The surface covered by the nanobody in this example belongs to an endonuclease from Caudoviricetes, the tailed phages. It comprises a helix bearing both aromatic and charged side chains, a largely hydrophobic patch of strands, and a loop that presents a phenylalanine and a proline.

The target sequence is: MLELIQDARNREPNCALYLYYIPRESLYYIADHHLKVKMPDGSWKEHLRYIDCFNPSNTYARSLDMFKVDRWQVLTASEAREFYETGNLPL

The nanobody starts as: QVQLQESGGGLVQAGGSLRLSCVASGRTSRYYIDVWFRQAPGKERKFVAAIYPAGTIYAESVKGRFTISRDNAKNTVHLQMNSLKPEDTAVYYCHSLDLNTARGYWGKGTQVTVSS

This is the structural model for those sequences.
Amino acid sequence: MLELIQDARNREPNCALYLYYIPRESLYYIADHHLKVKMPDGSWKEHLRYIDCFNPSNTYARSLDMFKVDRWQVLTASEAREFYETGNLPL
Amino acid sequence: QVQLQESGGGLVQAGGSLRLSCVASGRTSRYYIDVWFRQAPGKERKFVAAIYPAGTIYAESVKGRFTISRDNAKNTVHLQMNSLKPEDTAVYYCHSLDLNTARGYWGKGTQVTVSS
Repeated sequence: MLELIQDARNREPNCALYLYYIPRESLYYIADHHLKVKMPDGSWKEHLRYIDCFNPSNTYARSLDMFKVDRWQVLTASEAREFYETGNLPL
Repeated sequence: QVQLQESGGGLVQAGGSLRLSCVASGRTSRYYIDVWFRQAPGKERKFVAAIYPAGTIYAESVKGRFTISRDNAKNTVHLQMNSLKPEDTAVYYCHSLDLNTARGYWGKGTQVTVSS
């Protein structure tokens, strides 16, 4: 997940970032990606906090290591706008 | 700053229709996802419908009865509500997400009351 985020920032620096979940074709914006959560074992894990772009009452947090990266894409603001206009993602 | 104003709520008999409007001001781009929500007394705010250029999304409970539409020239989103039921009674809110900034904005809401 960190590599996907860094790759998106390299494509378009200083923009809002988005998550796309391929199996459901759902779009989320990343609200926080420096969120550290203390786990039951006492360790700290980085989480993404993300919000459904079409239903903002659906708010989620997930640790970076729990993302199955073959099911997710990280999009730049320009890529999210292309999905907005066409319903299609750039590859 | 973006401001949203809902209108068109009121009292209507079951089986009747209403058309809600949400007028936006202060928009700086055209890249908004617009959503209607509703909140019944004592309940959580629930998704009703969303619109963007590539499509629309409806909650299952309103599919076939409600239609969301958008007039970009007037910065207005509409919700046409047909075949209204008492369980549609709620305060209806519009929400807009600016896709450039990932900022969301809420309207103040409009009351819809459906009597049996």

All structures and binding outcomes described here are computed predictions, not measurements. Residues are numbered sequentially along each chain, without an antibody numbering scheme.

At the start, all three of the binder's complementarity-determining regions (CDRs) meet the target helix around Y84. CDR3 also reaches the strand residues Y18 and Y29, while framework and CDR residues together cover the target loop from C53 to P56. Each variant is made from, and compared with, the best design so far, called the working design.

The first variant carries L99F in CDR3, where leucine rests against target Y18 and Y84 and makes a backbone hydrogen bond to Y18. Predicted binding is weaker. Phenylalanine keeps these interactions and adds target L27, A80 and R81, so lost contacts are not the explanation; the ring may crowd the site.

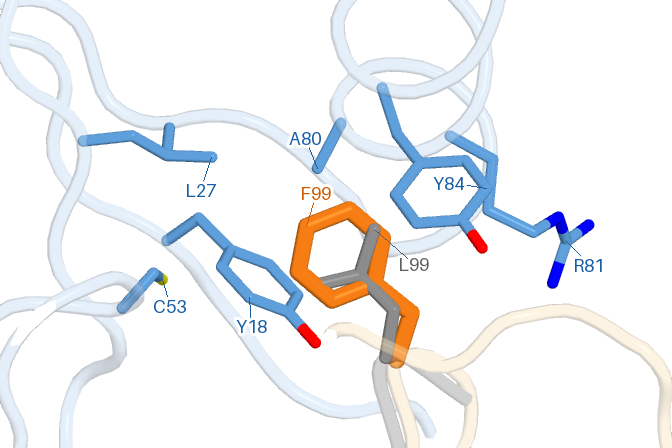
L99F is shown near target Y18, L27, A80, R81 and Y84, with the old side chain gray, the new one orange and target residues blue. Throughout, dashed lines are the polar contacts of just the one model drawn; only those that persist from model to model count as bonds in the text.

P53R+N100L replaces a CDR2 proline lying against target Y84 and a CDR3 asparagine hydrogen-bonded to target R81. The pair is expected to reduce affinity sharply. No reliable pose emerges, though adding positive charge near R81 while removing its polar partner is a plausible cause.

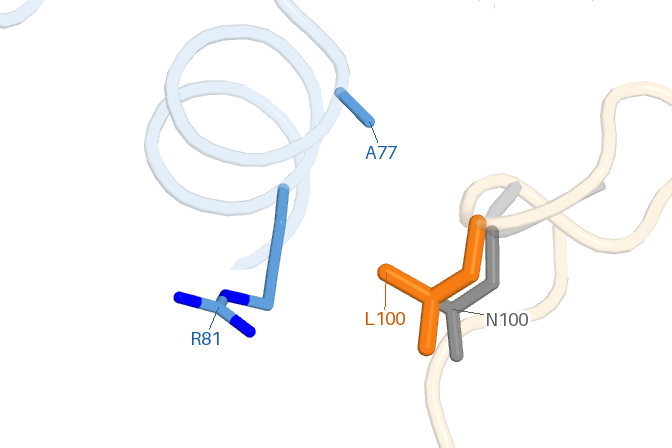
N100L is shown with target A77 and R81.

In Y52Q+N100K, the same asparagine changes along with a CDR2 tyrosine that contacts target F54 and Y84. This variant is computed to be unfavorable. Its placement is uncertain; lysine may repel R81, and glutamine may cover the aromatic rings less well.

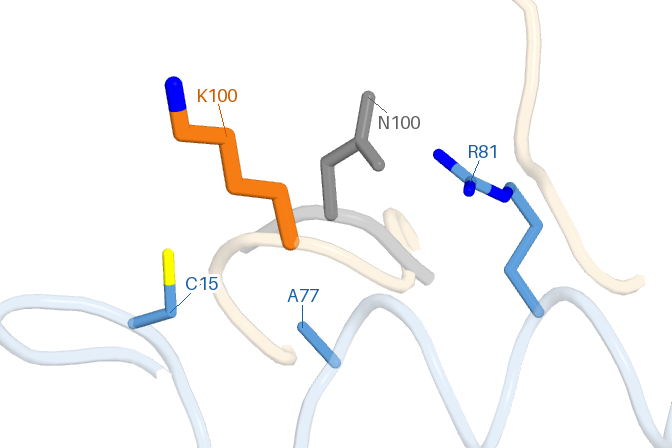
N100K is shown with target C15, A77 and R81.

I33F+V35N alters CDR1, where isoleucine sits against target F54 and Y84 and valine grazes F54. The mutations are predicted to diminish binding. F33 additionally reaches target L27, and N35 brushes C53 and F54. Either the added bulk or a polar amide in hydrophobic surroundings could be responsible.

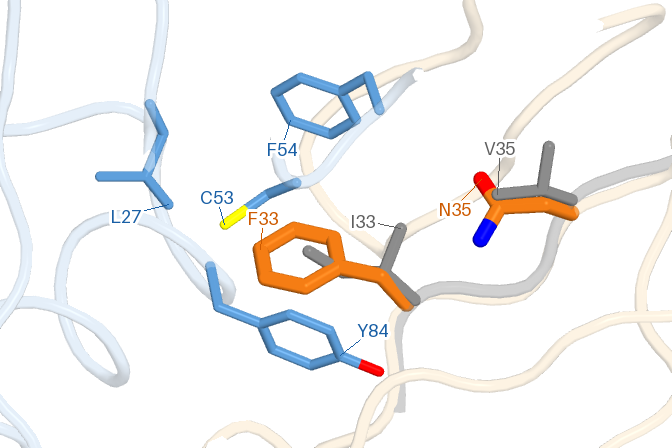
I33F+V35N is shown with target L27, C53, F54 and Y84.

Y31V changes a CDR1 tyrosine that lies along target R81, Y84 and E85. Predicted binding is much weaker, and the complex cannot be modelled with confidence. This single mutation suggests that the broad ring provides coverage of the helix that a short, branched side chain cannot.

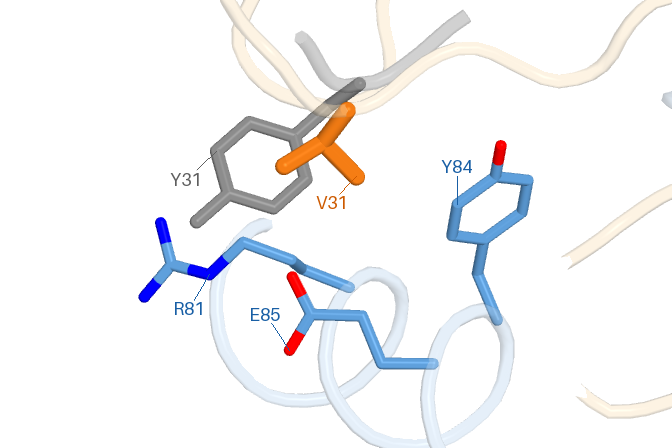
Y31V is shown with target R81, Y84 and E85.

Its neighbor makes a backbone hydrogen bond to target Y84 and is the site of Y32T. This mutation is expected to reduce affinity. Threonine has no persistent target contact, binder R30 loses its own backbone bond to Y84, and binder Y31 and F47 lose packing against Y84 and F54, respectively. A large side chain here probably supports the shape of CDR1.

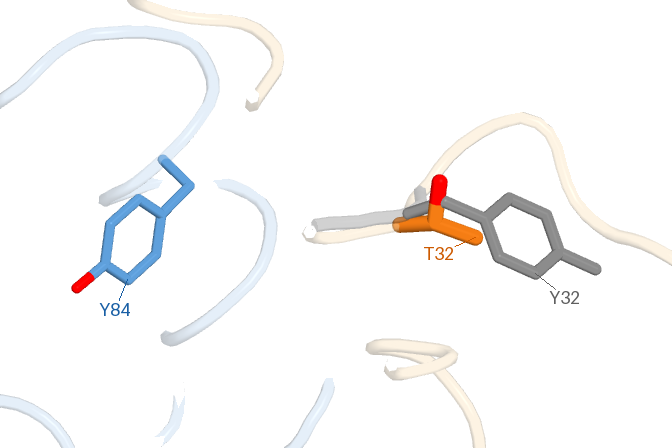
Y32T is shown with target Y84.

Y31N+D98N replaces the tyrosine on the target helix and a CDR3 aspartate that only skims target Y18. The combination is computed to be highly unfavorable and yields no dependable pose. Loss of the ring would agree with Y31V, although D98N may contribute.

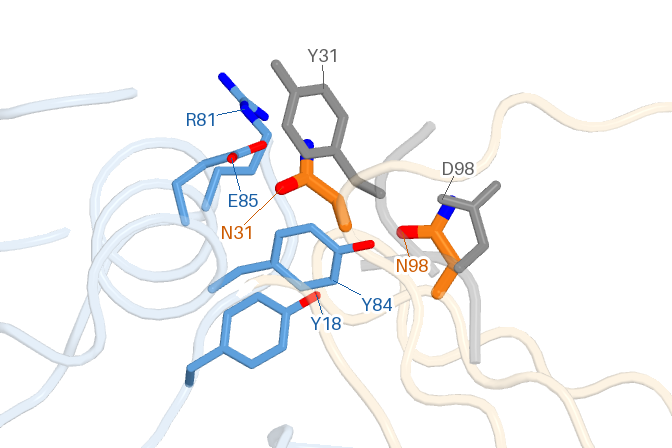
Y31N+D98N is laid onto the earlier design's pose, beside target Y18, R81, Y84 and E85.

R30F+L99F changes a CDR1 arginine with a backbone bond to target Y84, together with the leucine against Y18 and Y84. Binding is predicted to weaken. F30 retains the backbone bond and F99 again spreads its contacts, but binder N100 loses its hydrogen bond to R81, possibly through crowding by F99.

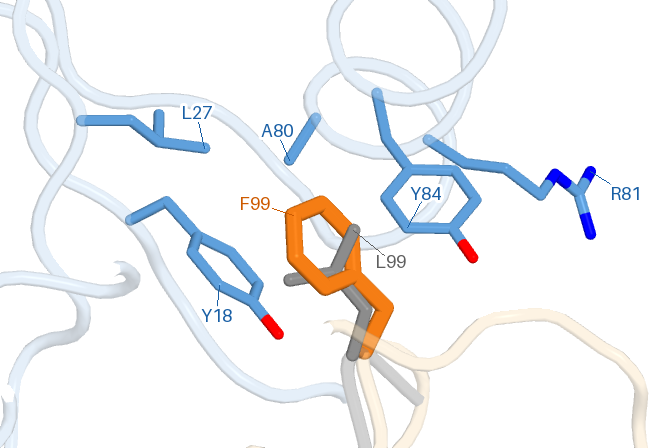
L99F is shown with target Y18, L27, A80, R81 and Y84.

L97H acts on a CDR3 leucine touching target Y29 and C53. It is predicted to diminish binding. Histidine keeps only C53, although binder Y52 gains target F83. A polar ring may be a poor match for this hydrophobic patch.

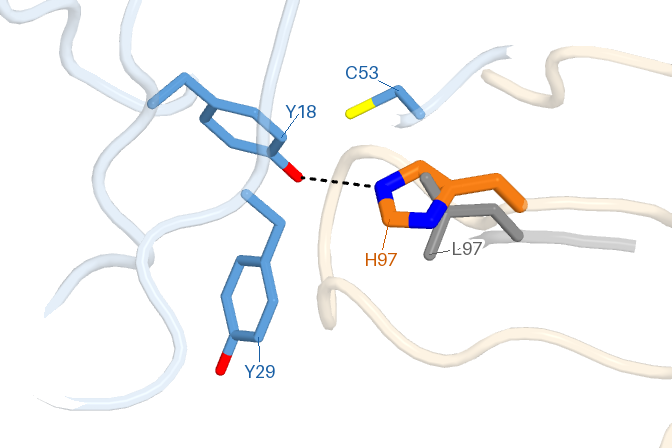
L97H is shown with target Y18, Y29 and C53.

Y31D+Y32M replaces both CDR1 tyrosines, one covering the target helix and the other bonded through the backbone to Y84. A large reduction in affinity is expected. The binder's position is unresolved, but the result fits the earlier single mutations, and aspartate may also repel target E85.

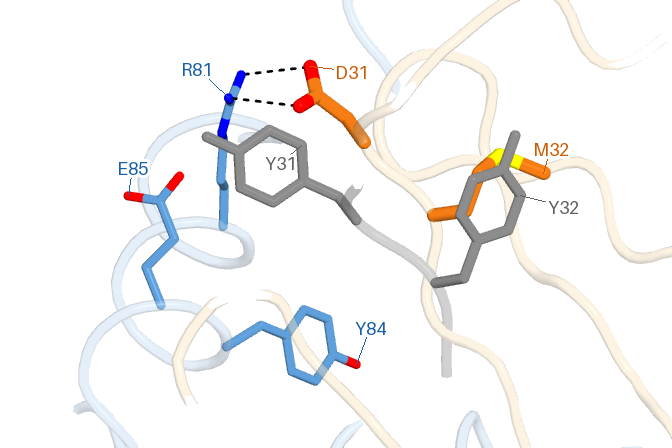
Y31D+Y32M is shown with target R81, Y84 and E85.

P53N changes the CDR2 proline that leans on target Y84. The mutation is computed to be favorable and enters the working design. Asparagine both packs against and hydrogen-bonds to target Y84 and E85. Its compact amide probably helps by offering hydrogen-bonding groups that proline lacks.

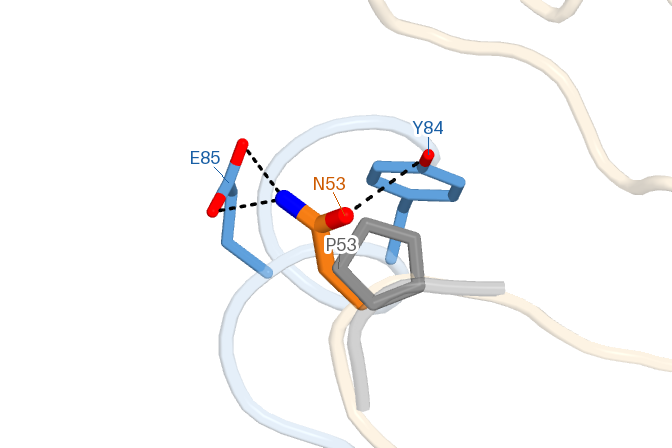
P53N is shown with target Y84 and E85.

A54R+A102W enlarges two alanines. In CDR2, A54 touches target T86 and shares a backbone-to-backbone hydrogen bond with Y84; in CDR3, A102 touches target Y29. Predicted binding is far weaker, with no trustworthy pose. One or both sites may lack room for a long side chain.

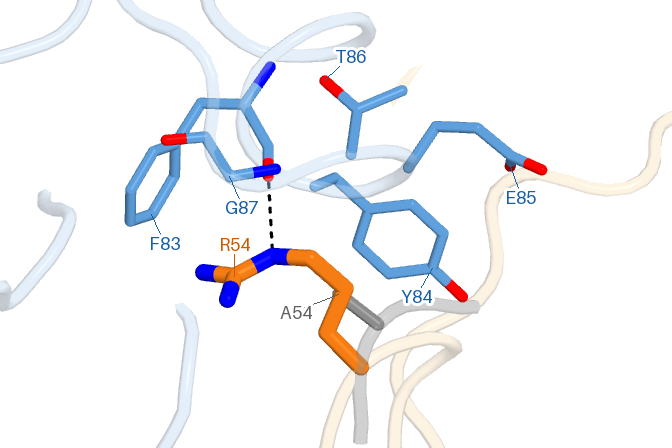
A54R is shown with target F83, Y84, E85, T86 and G87.

Y52V+L97I replaces the tyrosine on target F54 and Y84 and the leucine on target Y29 and C53. Together they are predicted to diminish binding greatly. Without a reliable structure the cause is uncertain, but this variant, like Y52Q+N100K, removes a ring that bridges the target's loop and helix.

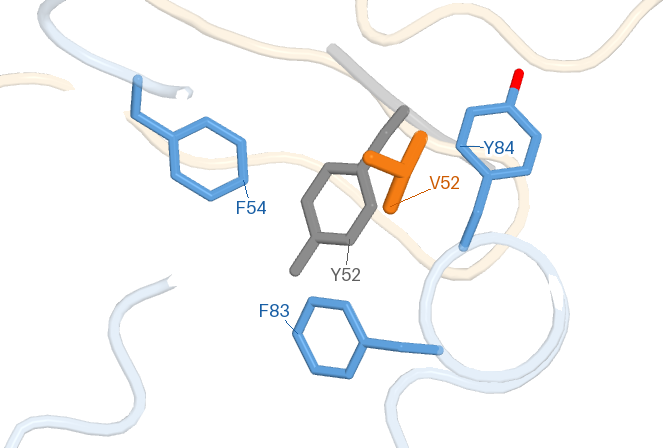
Y52V is shown with target F54, F83 and Y84.

I57V+L99A shortens a CDR2 isoleucine on target F54 and the CDR3 leucine on Y18 and Y84. The variant is computed to be strongly unfavorable. No clear binding arrangement is found; trimming these side chains may leave hydrophobic surface poorly covered.

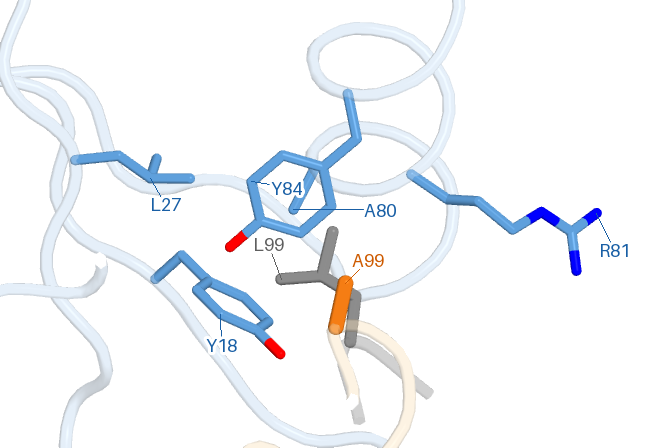
L99A is shown with target Y18, L27, A80, R81 and Y84.

A102W now appears alone, at the alanine facing target Y29. It is expected to reduce affinity. Tryptophan reaches target Y29, I51 and C53, but among other shifts, binder L97 loses Y29, V35 loses packing on F54, and N53 loses its hydrogen bond to Y84. The large ring seems to gain contacts at the expense of existing ones.

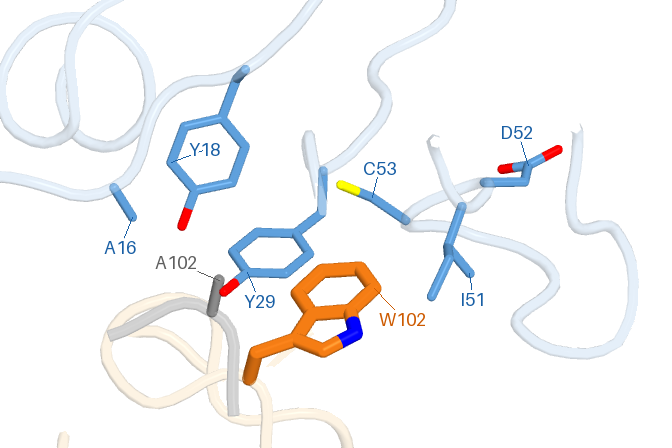
A102W is shown with target Y18, Y29, I51 and C53.

L97F+G104S changes the leucine on target Y29 and C53 and a CDR3 glycine with no consistent target contact. The pair is predicted to boost binding, and both mutations join P53N in the working design. F97 lies against target I51, C53 and P56, S104 grazes P56, and binder L99 gains C53. Some interactions disappear, including the backbone bond from binder R30 to Y84 and the packing of framework F37 on P56. A nonpolar ring plausibly suits this patch better than histidine does, though its effect cannot be separated from that of serine.

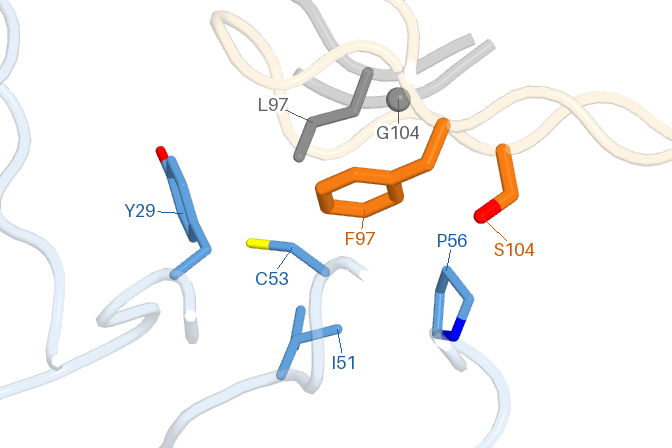
L97F+G104S is shown with target Y29, I51, C53 and P56.

V35T+Y52G alters the valine at the edge of target F54 and removes the side chain spanning F54 and Y84. Predicted binding is much weaker. Both new residues make only glancing contact, and despite gains elsewhere, binder N53 and A54 lose packing on E85 and T86, respectively. The missing ring is again the likelier cause.

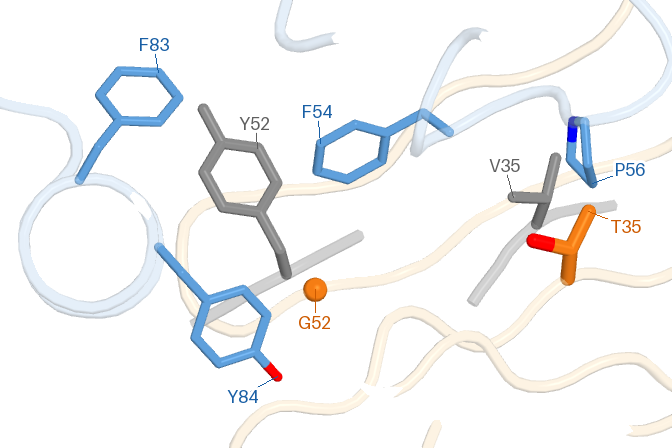
V35T+Y52G is shown with target F54, P56, F83 and Y84.

I33F+N53Y replaces the isoleucine now touching target C53, F54 and Y84, and the asparagine that contacts Y84 and hydrogen-bonds to E85. The variant is expected to reduce affinity substantially. Both rings preserve the packing, but position 53 loses its hydrogen bond, even as binder Y31 gains one to E85. That loss, crowding, or both may account for the result.

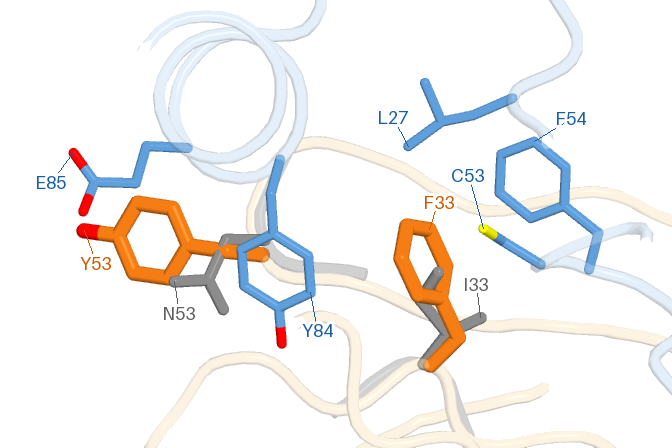
I33F+N53Y is shown with target L27, C53, F54, Y84 and E85.

Y32W+N100D changes the tyrosine with a backbone bond to target Y84 and the asparagine bonded to target R81. It is expected to enhance affinity, and both mutations are kept. W32 preserves the backbone bond, while D100 forms a salt bridge with R81. Charge pairing is an appealing explanation, but tryptophan may also support CDR1, and neither mutation is tested alone.

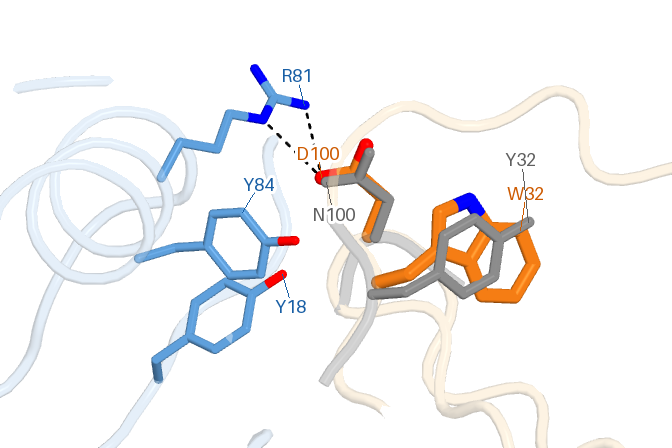
Y32W+N100D is shown with target Y18, R81 and Y84.

The best design overall carries Y32W+P53N+L97F+N100D+G104S. Its predicted binding is far stronger than that of the starting nanobody, and its interface is modelled with confidence.

Its sequence is: QVQLQESGGGLVQAGGSLRLSCVASGRTSRYWIDVWFRQAPGKERKFVAAIYNAGTIYAESVKGRFTISRDNAKNTVHLQMNSLKPEDTAVYYCHSFDLDTARSYWGKGTQVTVSS

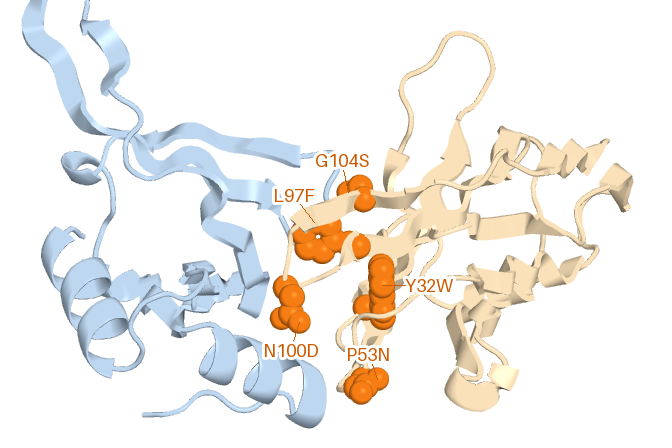
The final complex is shown with the target pale blue, the binder pale orange and the side chains that differ from the start as orange spheres.

Against this target, the predictions favor a binder that surrounds Y84 and F54 with closely fitted side chains. These are tyrosines at binder positions 31 and 52, supported by isoleucines at 33 and 57 and leucine at 99. A large aromatic residue at 32 and alanine at 54 accompany backbone hydrogen bonds to target Y84. Phenylalanine at 97, tested together with serine at 104, suits the patch formed by target I51, C53 and P56. At the helix's charged residues, the predictions favor compact polar partners: asparagine at 53 for E85 and, with W32 present, aspartate at 100 for R81.

They disfavor variants that remove the rings at 31, 32 or 52, put histidine at 97, or place leucine or lysine opposite R81, although some of this evidence comes from paired mutations. Large rings at 99 and 102, and probably at 33 and 53, are also best avoided, since touching more of the target does not by itself strengthen predicted binding.